# Side-chain changes in a minibinder against a copper A binding domain

A cysteine, set in a loop beside a methionine and close to an aspartate and a phenylalanine, marks this site on a cytochrome oxidase subunit II copper A binding domain-containing protein from the FCB group.

The target sequence: MRSHIRFLLWGLILLGANGCPPALPPGPLRIQITGEEYTWQFRYPGPDGELQTDDDLTKPGEELHLPLGIEVEIELTSRDYIYTFALPHLDLHQVAVPDLTFALAFTPQTSGVFAFVGDQMCGFEHESLNGRVVVESPAAFVDWLAGP

The starting binder, 73 residues long: SNDYYEITITKDENGRYVMDARYEGPDASLISDALFKRFIAAAEQVADQTGDPDTAVKTLKMAIKQGVDARKQ

All structures and outcomes here are computed predictions, and none comes from an experiment.

The binder meets the target with two helices. Helix 1 runs from the target's D119, M121 and C122 to its strand residues Q94 and F102. Helix 2 lies along the target's loops, including Y81, I82, P98, C122 and F124. Every target residue named is numbered 80 or higher, and all lower numbers belong to the binder. Each mutant is made from and compared with the reference, the best design so far.

1. Is L35K+A63R+R71E likely to gain or lose affinity? It is predicted to lose a great deal. On helix 2, R63 adds a salt bridge to the target's D119 and a hydrogen bond to the I82 backbone, but E71 lacks the arginine's bond to the C122 backbone and its contact with F124. K35 still meets C122. The losses may outweigh the new bonds, though no single change can be blamed.

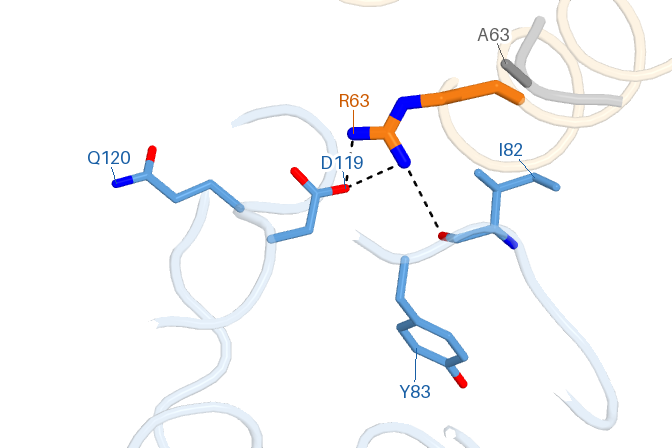
A63R near target I82, Y83, D119 and Q120, with the old side chain gray, the new one orange and target residues blue. Dashes in these pictures mark polar contacts in a single prediction; some don't hold up in repeat predictions, and the text doesn't count them.

2. Does L35V+Q49I+T59A leave affinity intact? No, predicted affinity drops sharply. The mutant has no reliable modelled placement, so only the old contacts offer clues. Q49 on helix 1 hydrogen-bonds to the target's Q94, which an isoleucine side chain cannot do, and the other changes shorten side chains near C122 and I82.

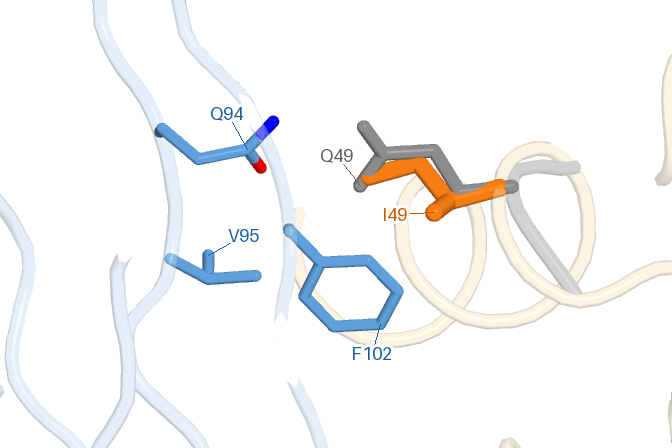
Q49I laid onto the reference's pose, beside target Q94, V95 and F102.

3. What consequence does G67I have for binding? Binding is predicted to become much weaker. G67 on helix 2 only grazes the target's C122. Isoleucine presses against it, while the binder's R71 loses contact with F124. Glycine has no side chain, and probably lets the helix approach this loop more closely.

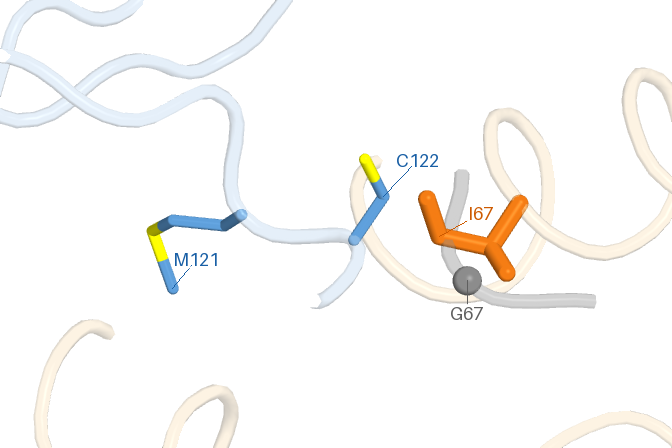
G67I beside target M121 and C122.

4. How should A42L+Q66S+R71E affect complex formation? It is predicted to be disfavoured. L42 extends the alanine's contact with M121 to I82 and V95. However, Q66's backbone hydrogen bonds to the target's I82 and Q120 disappear, as does R71's hold on C122 and F124. Neither replacement keeps a steady contact, so extra packing on helix 1 apparently fails to offset a looser helix 2.

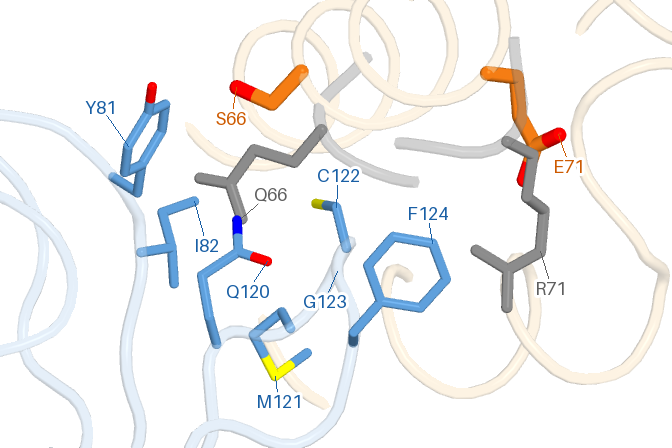
Q66S+R71E with target Y81, I82 and Q120 through F124.

5. Is Q49N likely to gain or lose affinity? It is predicted to gain, and this mutant becomes the reference. Asparagine keeps the hydrogen bond to the target's Q94 and the contact with F102 using a side chain one carbon shorter. The binder's Q45 adds hydrogen bonds to H93, although T55 loses its packing against L100. The shorter amide may seat helix 1 better against the strands.

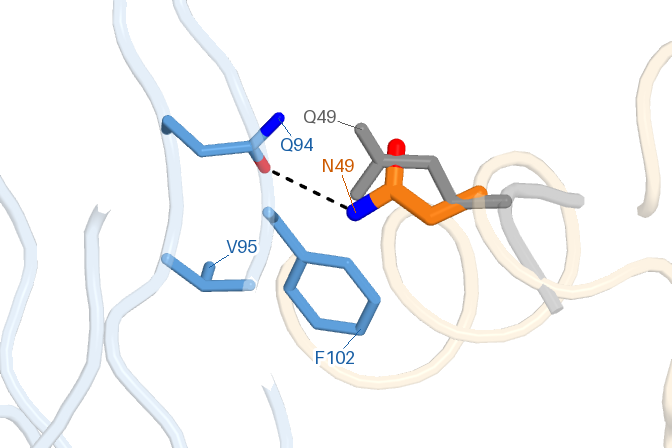
Q49N beside target Q94, V95 and F102.

6. Does R38Y+T50P+A63G leave affinity intact? No, computed affinity falls steeply, and no dependable bound structure emerges. In the reference, R38 forms a salt bridge with the target's D119 and T50 rests against F102. Tyrosine removes the charge, while proline and glycine both tend to destabilise helices. Any of these could contribute.

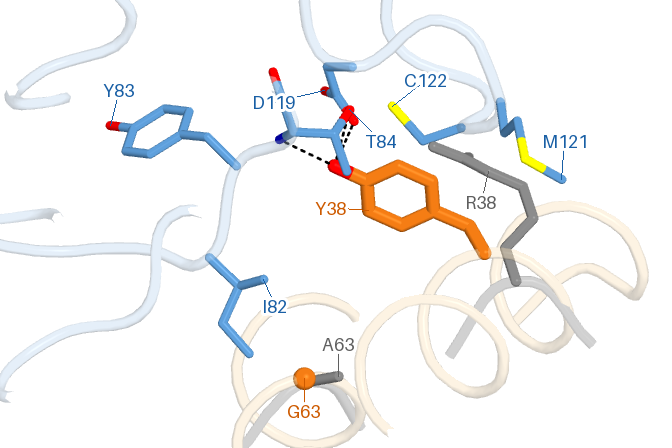
R38Y+A63G with target I82, T84, D119, M121 and C122.

7. What does L35M+R38M+T50S do to binding? Binding is expected to become far weaker. The binder cannot be placed with confidence, so its new contacts are unknown. Methionine cannot reproduce R38's salt bridge to the target's D119, and serine offers F102 less surface than threonine does. Both are plausible costs.

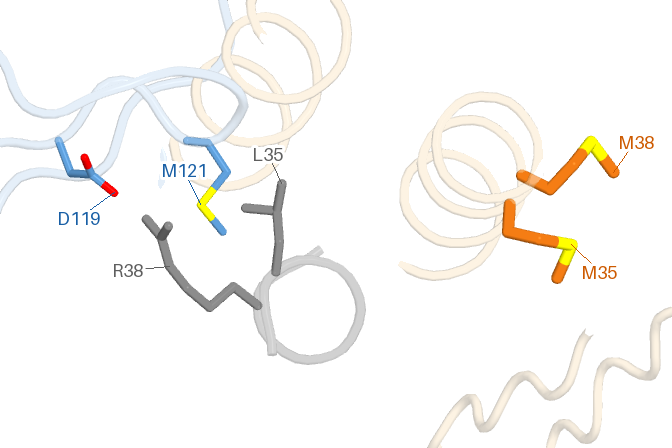
L35M+R38M laid onto the reference's pose, beside target D119 and M121.

8. What is the outcome of R38Y+F39R+Q45L for complex formation? It is predicted to be about unaffected, so the reference stays. Y38 replaces the salt bridge with hydrogen bonds to the target's D119 and T84, and R39 adds one to the M121 backbone. L45 still lies against Q94 and V95 but gives up glutamine's hydrogen bonds. Gains and losses along helix 1 may cancel.

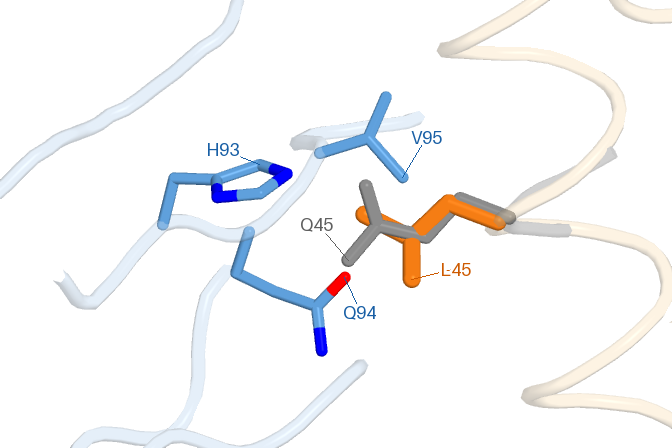
Q45L beside target H93, Q94 and V95.

9. Is T59A likely to gain or lose affinity? Probably neither: predicted affinity holds, and the change is not kept. T59 on helix 2 only brushes the target's I82 and V97, and alanine remains in light contact with I82. The threonine seems to contribute little in this reference.

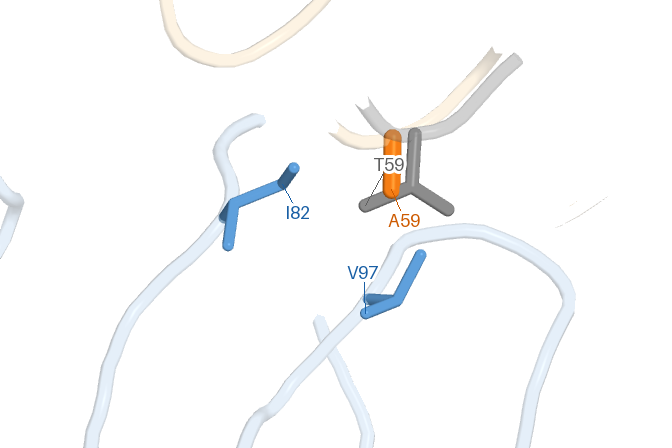
T59A beside target I82 and V97.

10. Does Q66N leave affinity intact? No, modelled affinity drops. Q66 on helix 2 hydrogen-bonds to the backbone of the target's I82 and sits against Y81 and C122, whereas N66 merely skims Y81 and I82. The amide group is the same, so reach is the likely problem. The shortening that helps at position 49 hurts here.

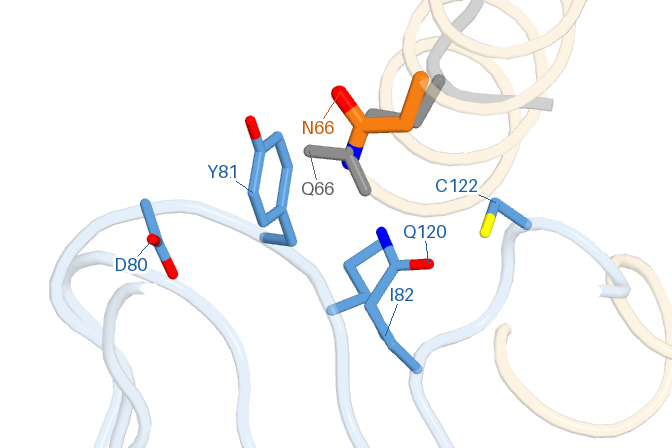
Q66N with target D80, Y81, I82, Q120 and C122.

11. What consequence does F39L+A42Y+A63L have for binding? Binding is predicted to become much weaker, with no trustworthy arrangement of the complex. In the reference, F39 and A42 lie against the target's M121, and A63 is close to I82 and C122. Enlarging both alanines may crowd the interface, but no new contacts are available to confirm this.

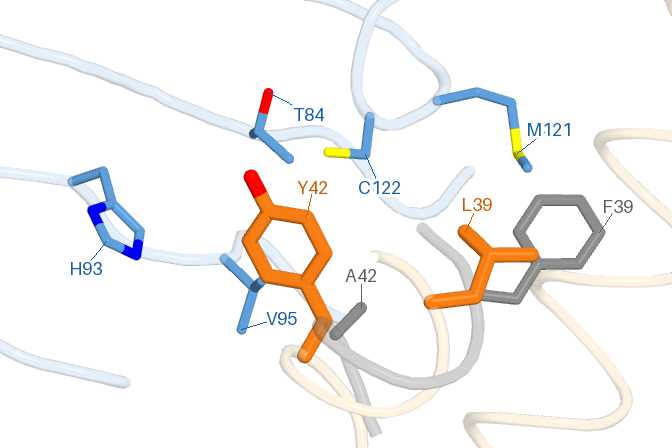
F39L+A42Y with target T84, H93, V95, M121 and C122.

12. How should I9V+R22Y+F39Q affect complex formation? It is predicted to be favoured, and all three changes join Q49N in the new reference. Q39 trades phenylalanine's packing against the target's M121 and C122 for a hydrogen bond to the M121 backbone. The binder's L35 now meets G123 and T59 settles against I82, while Q45 loses some bonds. Positions 9 and 22 sit on binder strands without steady target contact, yet they could act through the fold, so Q39 cannot take sole credit.

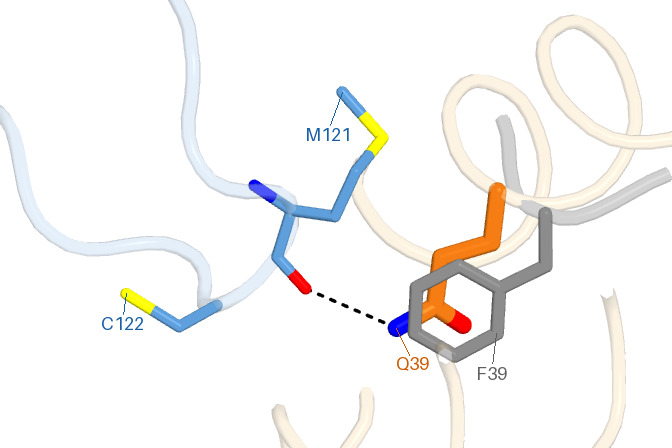
F39Q beside target M121 and C122.

13. Is Q45L+N49Y+T55W likely to gain or lose affinity? It is predicted to lose heavily. The hydrogen bonds from Q45 to the target's H93 and from N49 to Q94 both vanish, and T50 comes away from F102. Y49 bonds to the T101 backbone and W55 leans on L100, but these seem poor substitutes for the polar contacts along the strand.

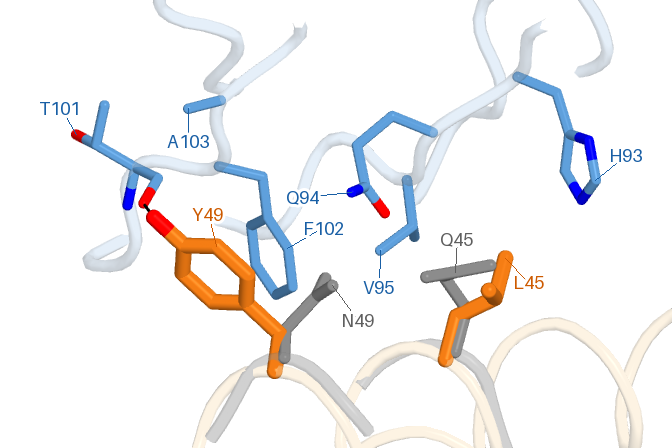
Q45L+N49Y with target H93, Q94, V95, T101 and F102.

14. Does R38A+N49R+R71F leave affinity intact? No, predicted affinity drops a long way. Each change removes a polar link to the target: R38's salt bridge to D119, N49's hydrogen bond to Q94 and R71's bond to the G123 backbone. R49 and F71 still touch F102 and F124, respectively, which suggests that contact with these rings is not enough.

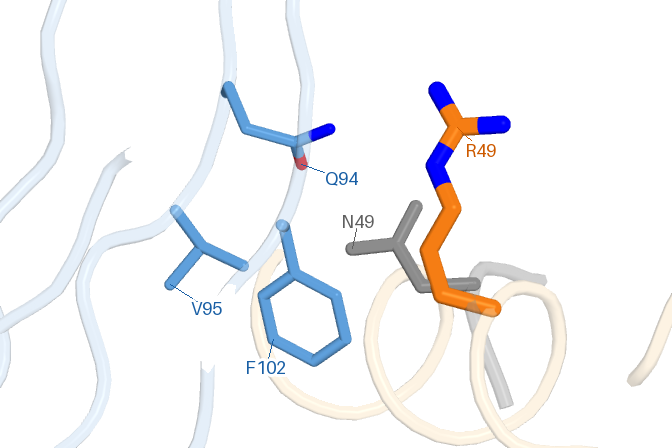
N49R beside target Q94, V95 and F102.

15. What does G67D do to binding? Binding is computed to become weaker. Aspartate sits against the target's C122, where glycine makes only glancing contact, and it finds no steady polar partner. Since both a charged and a hydrophobic side chain fare worse here, lack of room is the simplest inference.

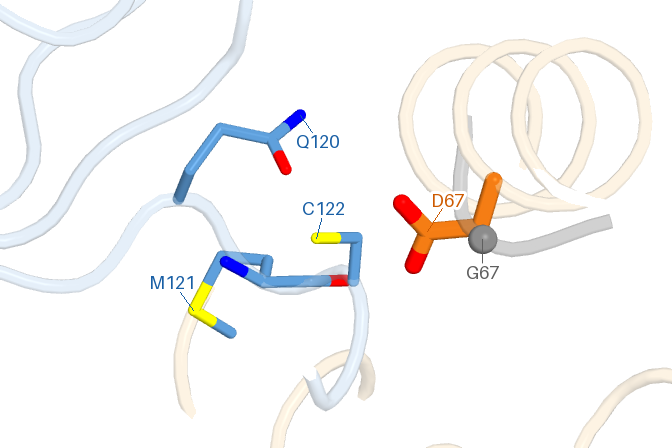
G67D beside target Q120, M121 and C122.

16. What is the outcome of L35I+Q39M+A70G for complex formation? It is predicted to be disfavoured. M39 touches the target's C122 but lacks glutamine's bond to the M121 backbone. I35 and G70 keep only faint contact where leucine and alanine fit against the stretch from C122 to F124. Together, the changes appear to loosen the hold on this loop.

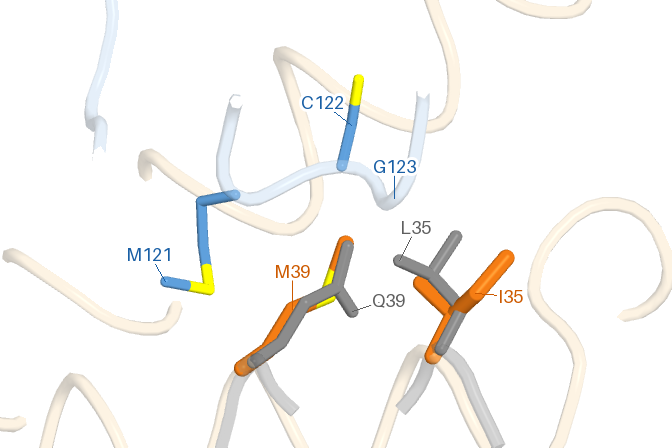
L35I+Q39M beside target M121, C122 and G123.

17. Is M62R likely to gain or lose affinity? Neither is predicted, and the reference keeps its methionine. On helix 2, arginine preserves the contacts with the target's I82 and P98, probably through its long hydrocarbon stem. It adds a hydrogen bond to the D80 backbone, whose benefit may be offset by the cost of drawing a charge away from water.

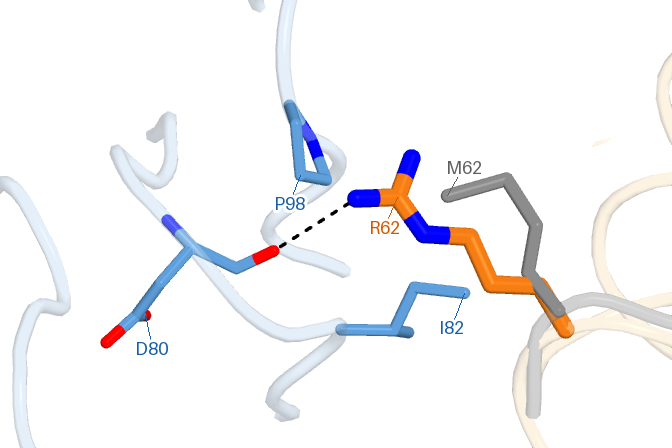
M62R beside target D80, I82 and P98.

18. Does A63M leave affinity intact? Yes, predicted affinity is about the same, and the change is not carried forward. Methionine nestles against the target's I82 and M121, which alanine scarcely reaches, and the binder's Q45 regains bonds to Q94 and the H93 backbone. A flexible side chain seems to fit, but the contacts do not explain the lack of benefit.

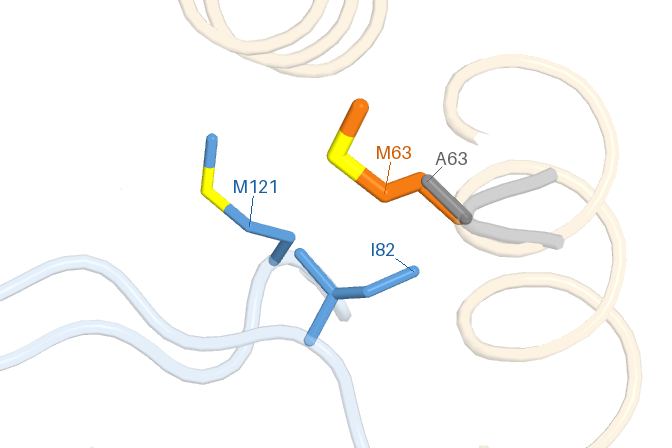
A63M beside target I82 and M121.

19. What consequence does R38Y+Q39N+N49L have for binding? Binding is predicted to become far weaker. Y38 rests against the target's M121, with neither arginine's salt bridge to D119 nor the hydrogen bonds tyrosine makes in mutant 8. N39 loses the bond to the M121 backbone, and L49 keeps F102 but loses Q94. Removing these polar links together probably undermines helix 1's attachment.

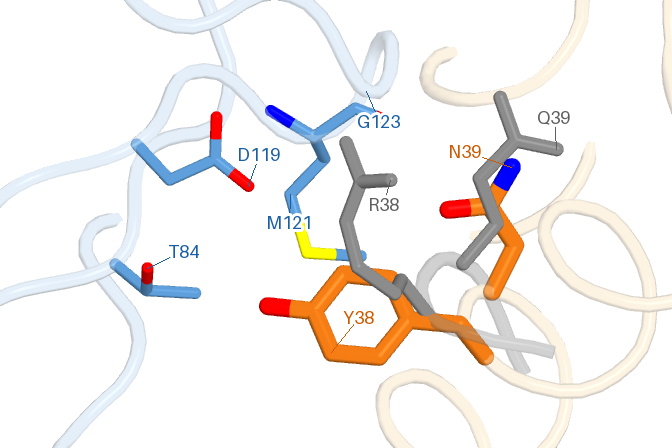
R38Y+Q39N with target T84, D119, M121 and G123.

The best design overall is mutant 12, which carries I9V+R22Y+F39Q+Q49N. It is predicted to bind better than the starting binder, and its interface is modelled with confidence.

Its sequence: SNDYYEITVTKDENGRYVMDAYYEGPDASLISDALFKRQIAAAEQVADNTGDPDTAVKTLKMAIKQGVDARKQ

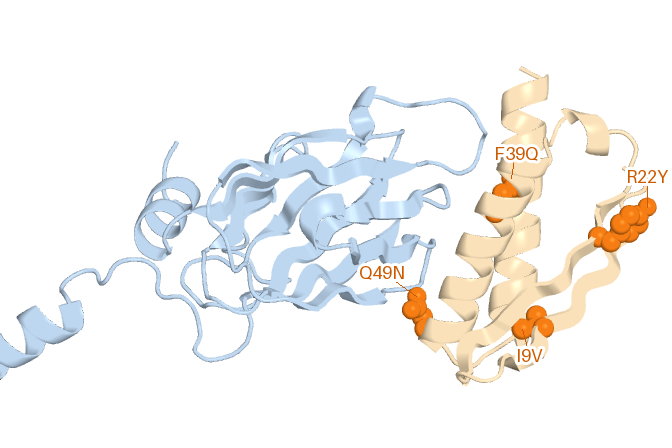
The whole final complex, with the target pale blue, the binder pale orange and the side chains that differ from the start as orange spheres.

On helix 1, the predictions favour polar side chains matched to particular target groups: arginine at 38 for D119, glutamine at 39 for the M121 backbone, and asparagine at 49 for Q94. Only N49 is shown to help on its own. Q45 bonds to H93, while L35 covers C122 and G123, and V46 and T50 lie against F102. Mutant 8 suggests some freedom at 38, 39 and 45 when other hydrogen bonds compensate.

On helix 2, they favour glutamine at 66, long enough to reach the I82 backbone, and glycine at 67, leaving room for C122. A70 and R71 hold the F124 end of that loop, although they are changed only in combinations. Position 62 accepts methionine or arginine against I82 and P98, and T59A and A63M are each tolerated without benefit.

The predictions argue against adding bulk at 67, shortening 66, or giving up several polar links at once. Every mutant with a hydrophobic, aromatic or charged residue at 49 also fares far worse, always alongside other changes. Against this target, they reward well-placed hydrogen bonds and a close fit more than added contact surface.